# Editing a minibinder against an oyster lipocalin-domain protein

The target is a lipocalin/cytosolic fatty-acid binding domain-containing protein from oysters (Ostreidae), or possibly one domain of it.

Target sequence: MEEIKSKFEGNWECIKKENVEGFLEALGINVIKRKAAAQFNPKLLISVGNGCVKVVRKMPIKEITNEFKLDDEIDVNDDDHKYKAKLTYSDGKMTLCLRAVDGKSKDNTIVREIEGDNLVQTATCNGVTAKTTFKKC

The starting design, a 73-residue minibinder: SVQKRLVRLGLEFFYLFPVKDEYQDKFLEVKEDAEKAGKLLLDMIQHNYDNSTNEQYKKYYLEYLKRVKEIMQ

Folding the sequences together gives this model.
Amino acid sequence: MEEIKSKFEGNWECIKKENVEGFLEALGINVIKRKAAAQFNPKLLISVGNGCVKVVRKMPIKEITNEFKLDDEIDVNDDDHKYKAKLTYSDGKMTLCLRAVDGKSKDNTIVREIEGDNLVQTATCNGVTAKTTFKKC
Amino acid sequence: SVQKRLVRLGLEFFYLFPVKDEYQDKFLEVKEDAEKAGKLLLDMIQHNYDNSTNEQYKKYYLEYLKRVKEIMQ
């Protein structure tokens, strides 16, 4: 928990996106929604406290908040996509495993790590990876 | 300019909210026609409002209905 707080806590803004549309296609996301997602850049707000990692995805007009205890499986509802989610931490990597439970969504994994002064997020579904780079703001 | 403003607002809505696939497909068909695009967006957003049980999302949908109407005037 202390290492996660020192490395990841803060407000992060997106500065680069790679293959987001390809990843969303692998997830089965509609083409127009994929185009929209490529156009818009959310902010990522991470805080650590009370044995939890809190992650807020801040978008125009709305926010999505998830709170994780390491190694605990929780329910996540993301825009009518329902998952069992589990956050783990090892070797400087914060890994979120999302197991789909709604019969329509697909399993995916999100890995967050620090590279220099940047937070690098890689999201993988069925072998297709998107990379998002954030800087501290 | 009306057509471009409606397309931008539609993409923002698609980014933020769940939308039935049939509305998304139809938007691609009509996005070059401002009147048809505006009518489709109003129908789509109204459908989301009517079927939502989330009070905060209902407030968002009312705001987007207002924005579409303002652009179309």

The site on the target combines a largely helical stretch from Asn30 to Phe40, a loop from Met59 to Lys62, and a polar patch from Asp78 to His81. Every structure and binding verdict here comes from computation, not experiment. Each round makes an edit to the binder and compares the result with the incumbent, the best design so far.

## Round 1

Does Tyr60Asp give better affinity than the starting design has?

No, predicted affinity is poorer. In binder helix 4, Tyr60 rests against target Ile61 and Lys62 and hydrogen-bonds to the Ile61 backbone. The variant cannot be placed reliably, so its contacts are unknown, but a short, charged aspartate probably covers this loop poorly. Tyr60 stays.

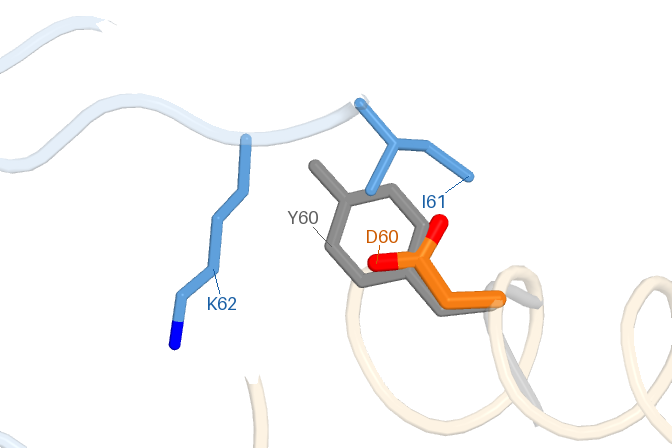
Tyr60Asp overlaid on the earlier pose, with the old side chain gray, the new one orange, and target Ile61 and Lys62 blue. Dashes in these pictures mark polar contacts in a single prediction; a bond that most other predictions lack is treated as absent in the text.

## Round 2

Suppose someone calls the Tyr15Leu variant a better binder than the incumbent. Should we agree?

No, it is predicted to bind far worse. Tyr15, in binder helix 1, lies against a nonpolar surface formed by target Ala36, Ala37, Phe40 and Met59. With leucine, no dependable binding arrangement emerges, which suggests that hydrophobicity alone cannot replace the broad ring.

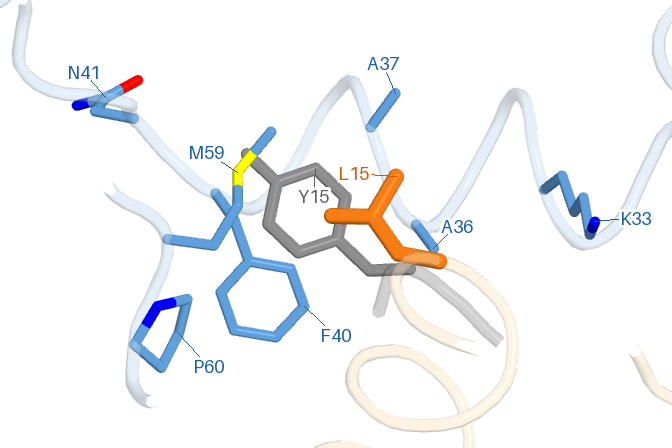
Tyr15Leu beside target Ala36, Ala37, Phe40 and Met59.

## Round 3

Is Leu11Met good or bad for binding?

Good, by prediction, and Met11 joins the incumbent. This helix 1 position keeps leucine's contacts with target Ile32 and Ala36 and adds Lys35. The longer, flexible methionine plausibly reaches further along the target helix. The gain comes even though binder Tyr60 loses its hydrogen bond to the target Ile61 backbone.

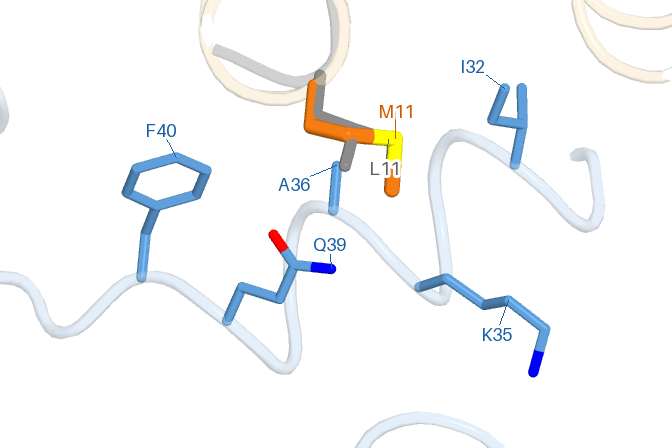
Leu11Met with target Ile32, Lys35, Ala36 and Gln39.

## Round 4

How would you summarise the effect of Tyr15Gln on binding?

Predicted binding is greatly reduced, so Tyr15 remains. Tyrosine covers target Ala36, Ala37, Phe40 and Met59, whereas the glutamine variant has no trustworthy modelled position. A flexible polar amide is probably a poor match for this greasy patch.

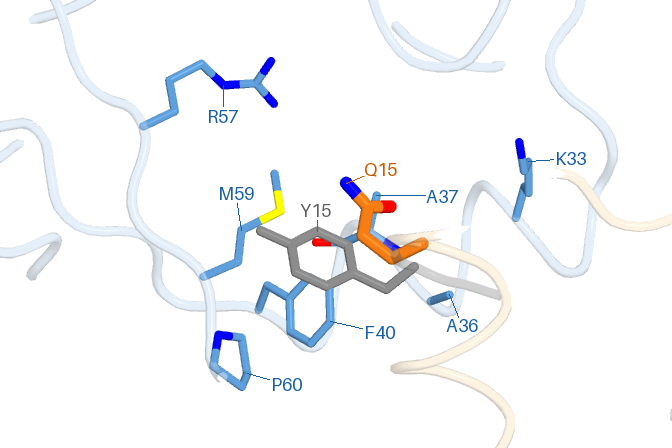
Tyr15Gln near target Ala36, Ala37, Phe40 and Met59.

## Round 5

Should Leu16Gln be considered a downgrade from the incumbent?

No, it is a large predicted upgrade and is carried forward. At the end of binder helix 1, leucine touches target Met59, Pro60 and Lys62, and its backbone hydrogen-bonds to Lys62. Glutamine preserves all this and adds hydrogen bonds to the backbone of target Ile61 and Lys62.

Its amide likely satisfies polar loop atoms that leucine cannot. Elsewhere, binder Met11 now reaches target Gln39, and binder Phe17 meets target Ile61 and Lys62.

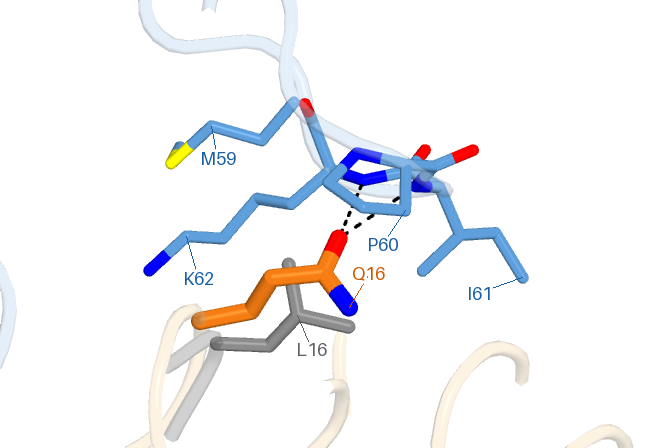
Leu16Gln at the target loop from Met59 to Lys62.

## Round 6

Does Gln24Thr improve on the incumbent's affinity?

No, predicted affinity is about equal, and Gln24 stays. In binder helix 2, glutamine touches target Asn30 and Ile32 and hydrogen-bonds to Asn30. The shorter threonine keeps only Ile32, but binder Asp21 forms a hydrogen bond to Asn30, which may compensate.

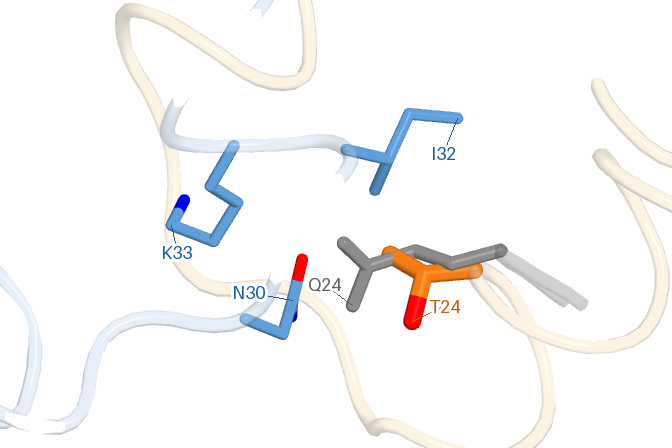
Gln24Thr alongside target Asn30, Ile32 and Lys33.

## Round 7

Would you agree that Pro18Asp makes a better binder than the incumbent?

Yes, it is predicted to bind better, and Asp18 is adopted. In the binder loop after helix 1, proline simply rests on target Asp79. Aspartate keeps that contact, forms a salt bridge with target Lys33, and hydrogen-bonds to target His81 and the Asp80 backbone, while its own backbone bonds to Asp79.

Binder Tyr57 also gains packing against target Asp79 and a hydrogen bond to its backbone. This network apparently outweighs placing another negative charge near Asp79 and Asp80.

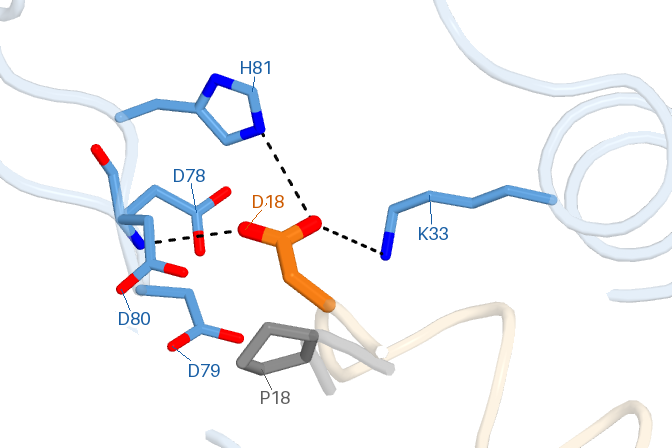
Pro18Asp among target Lys33, Asp79, Asp80 and His81.

## Round 8

Is Glu63Tyr good or bad for binding?

Neither, as modelled, so the incumbent stands. Binder position 63, in helix 4, touches target Ile61 with either side chain. The ring finds no new partner, and binder Phe17 loses contact with Ile61 at no evident net cost.

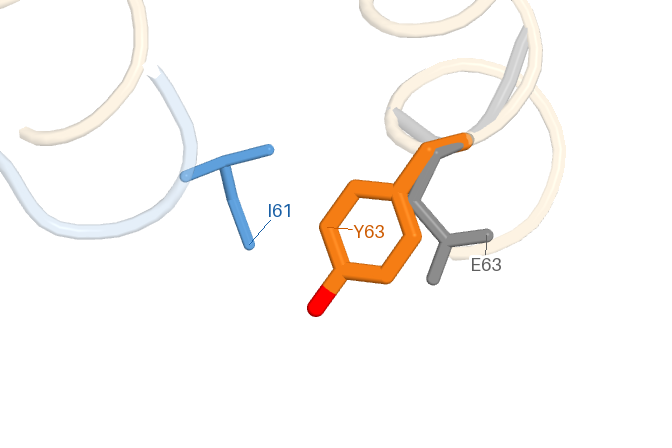
Glu63Tyr next to target Ile61.

## Round 9

What does Tyr15Glu do to binding?

It reduces predicted binding and is set aside. Glutamate still reaches target Ala36, Ala37, Phe40 and Met59, but misses Pro60, which binder Tyr15 touches in this incumbent. Similar contacts can hide different chemistry: holding a carboxylate against a nonpolar surface probably carries a cost in lost hydration.

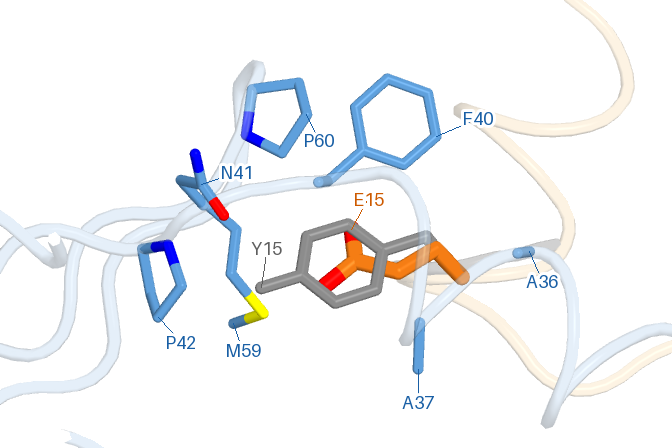
Tyr15Glu with target Ala36, Ala37, Phe40, Met59 and Pro60.

## Round 10

Does Tyr57Leu count as a downgrade?

Yes, it is a predicted downgrade, and Tyr57 is retained. From binder helix 4, tyrosine lies against target Lys62 and Asp79 and hydrogen-bonds to the Asp79 backbone. Leucine only grazes these residues, presumably for lack of reach, and has no hydroxyl to offer.

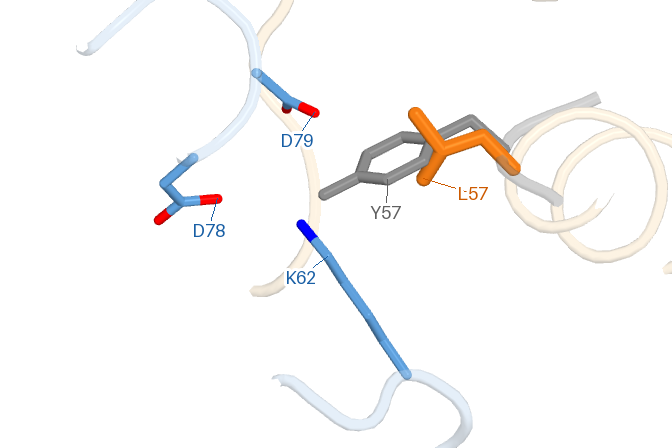
Tyr57Leu near target Lys62, Asp78 and Asp79.

## Round 11

Does Phe17Trp give higher affinity than the incumbent has?

No, computed affinity is poorer, so Phe17 stays. This binder loop residue still touches target Ile61 and Lys62, but its backbone hydrogen bond to target Lys33 disappears. Binder Tyr57 also loses its packing and hydrogen bond with target Asp79, and binder Tyr60 loses Lys62. The bulkier indole may push its neighbours out of place.

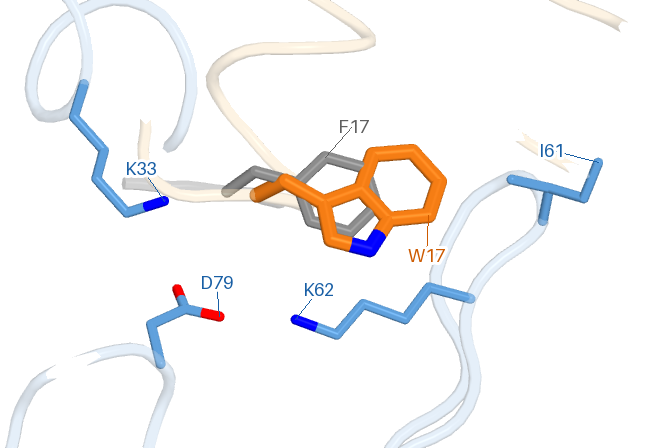
Phe17Trp among target Lys33, Ile61, Lys62 and Asp79.

## Round 12

Consider the claim that Glu63Pro makes a better binder. Does it hold?

No, predicted binding is about equal, and the edit is dropped. Proline touches target Ile61 as binder Glu63 does. Proline often disrupts helices, and the contacts do not explain why helix 4 tolerates it here.

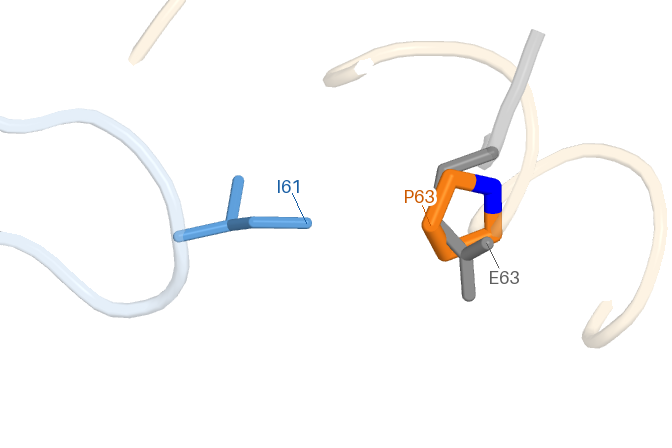
Glu63Pro beside target Ile61.

## Round 13

Does Tyr15Ile help or harm binding?

It harms predicted binding and is not kept. Isoleucine holds target Ala36 and Ala37 but gives up Phe40, Met59 and Pro60. The backbones of binder Phe14 and Phe17 lose their hydrogen bonds to target Lys33, and binder Asp18 loses its bond to the target Asp80 backbone. The tyrosine ring may therefore help seat the surrounding segment.

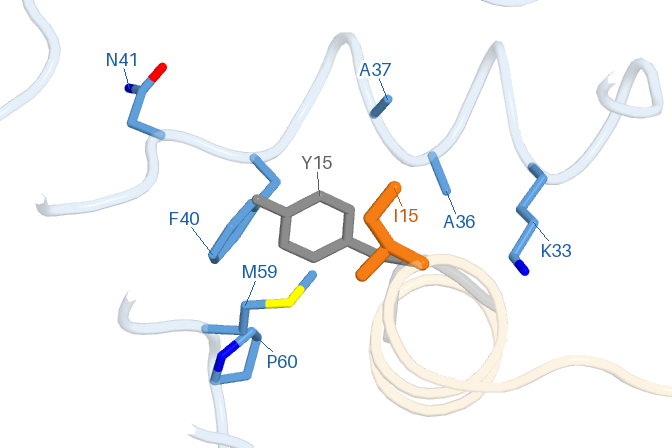
Tyr15Ile with target Lys33, Ala36, Ala37, Phe40 and Met59.

## Round 14

What is the binding consequence of Tyr15Thr?

Modelled binding is reduced, leaving the incumbent in place. Threonine touches target Ala36 and Phe40 but loses Ala37, Met59 and Pro60. It shares tyrosine's hydroxyl group, yet seems too small to span the gap between the target's helix and loop.

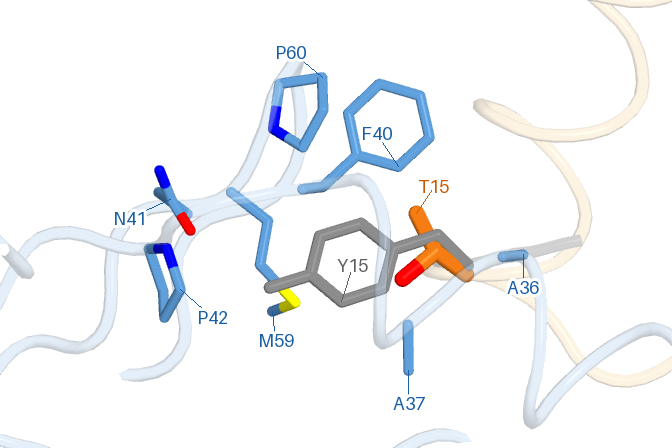
Tyr15Thr alongside target Ala36, Ala37, Phe40, Met59 and Pro60.

## Round 15

Is Glu63Val a step down from the incumbent?

No, it is predicted to be a lateral move, and binder Glu63 remains. Valine keeps the contact with target Ile61, while binder Asp18 loses its hydrogen bond to the target Asp80 backbone. Together with tyrosine and proline, this suggests that position 63 is fairly indifferent to side-chain chemistry.

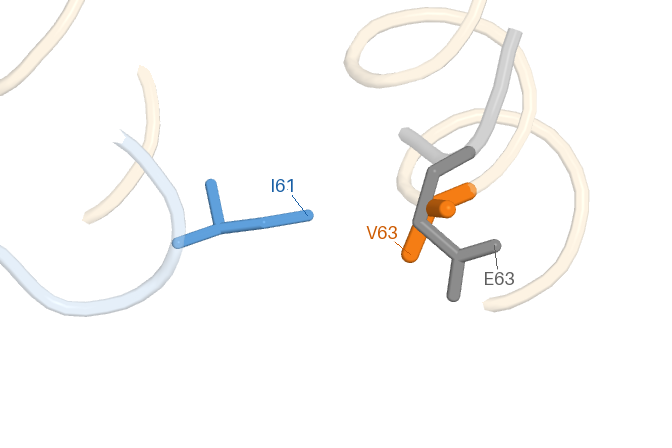
Glu63Val near target Ile61.

## Round 16

Does Tyr64Ser raise affinity for the target?

No, expected affinity falls, and Tyr64 stays. In binder helix 4, tyrosine leans on target Ile61, which serine scarcely reaches. Binder Gln16 gains contact with Ile61, but that apparently cannot replace the ring's cover of this hydrophobic side chain.

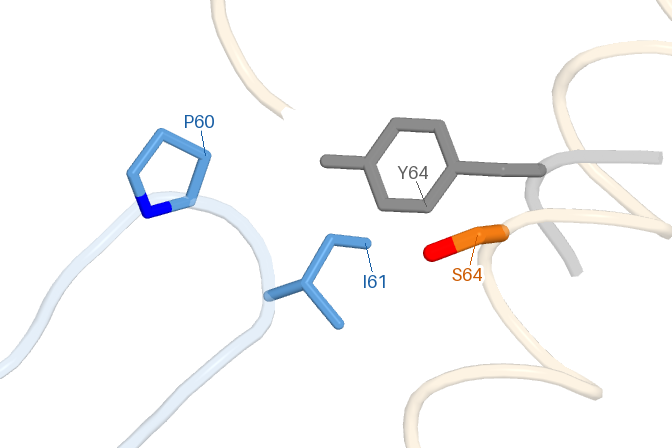
Tyr64Ser next to target Pro60 and Ile61.

## Round 17

Is it fair to claim that Gln16Arg makes a better binder than the incumbent?

No, it is predicted to bind far worse and is discarded. Binder Gln16 fits against target Met59, Pro60 and Lys62 while hydrogen-bonding to that loop's backbone. The arginine variant yields no reliable complex to inspect. Excess length and positive charge near Lys62 are possible causes.

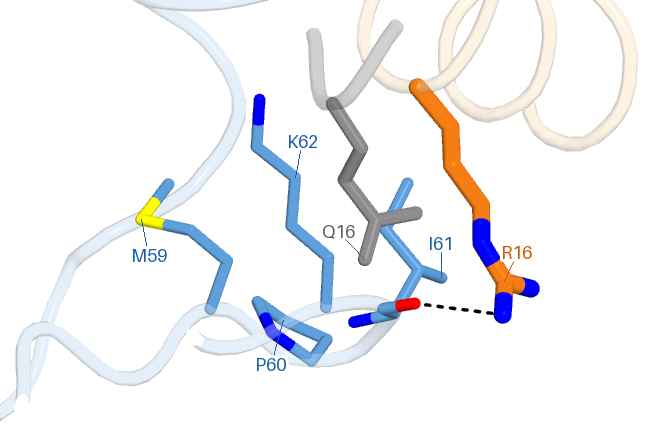
Gln16Arg with target Met59, Pro60, Ile61 and Lys62.

## Round 18

Is Gln16Val good or bad for binding?

Bad, by prediction, so Gln16 is kept. Valine retains target Pro60 and Lys62, and its own backbone still bonds to Lys62, but it loses Met59 and glutamine's hydrogen bonds to the loop backbone. The missing amide is a likely cause.

Elsewhere, binder Asp18 loses its bond to target His81, and binder Phe27 leaves target Ile32. Binder Tyr57 trades packing for a hydrogen bond at target Lys62, and the backbone of binder Tyr15 gains one to target Lys33, without making up the difference.

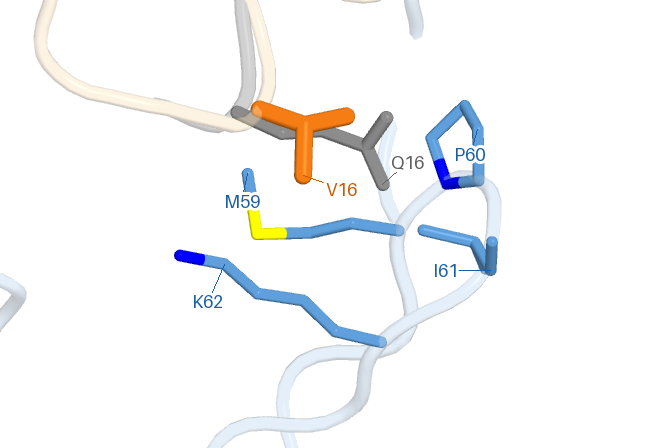
Gln16Val beside the target loop from Met59 to Lys62.

## What this target wants

The best design carries Leu11Met, Leu16Gln and Pro18Asp. It is predicted to bind far better than the start, with a confidently modelled interface.

Final sequence: SVQKRLVRLGMEFFYQFDVKDEYQDKFLEVKEDAEKAGKLLLDMIQHNYDNSTNEQYKKYYLEYLKRVKEIMQ

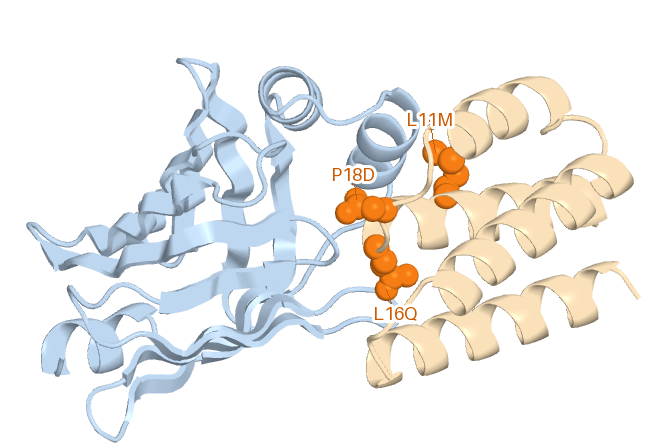
The final complex, with the target pale blue, the binder pale orange, and side chains that differ from the start as orange spheres.

The predictions favor an interface centred on binder helix 1 and the following loop. They prefer a long nonpolar methionine at position 11 along the target helix, and a broad tyrosine at 15 across target Ala36, Ala37, Phe40, Met59 and Pro60. Polar side chains pay off where they have specific partners: binder Gln16 with the backbone of target Ile61 and Lys62, and binder Asp18 with target Lys33, His81 and the Asp80 backbone.

Binder Phe17, Tyr57, Tyr60 and Tyr64 supply aromatic packing around target Ile61, Lys62 and Asp79. Binder Phe14, Phe27 and Leu28 cover target Ile32, though no edit tests them. Binder positions 24 and 63 tolerate the replacements tried, without predicted gain.

On the binder, the predictions argue against aliphatic, polar or charged substitutes for the ring at 15, arginine or aliphatic side chains at 16, a larger ring at 17, and smaller replacements for the interface tyrosines of helix 4.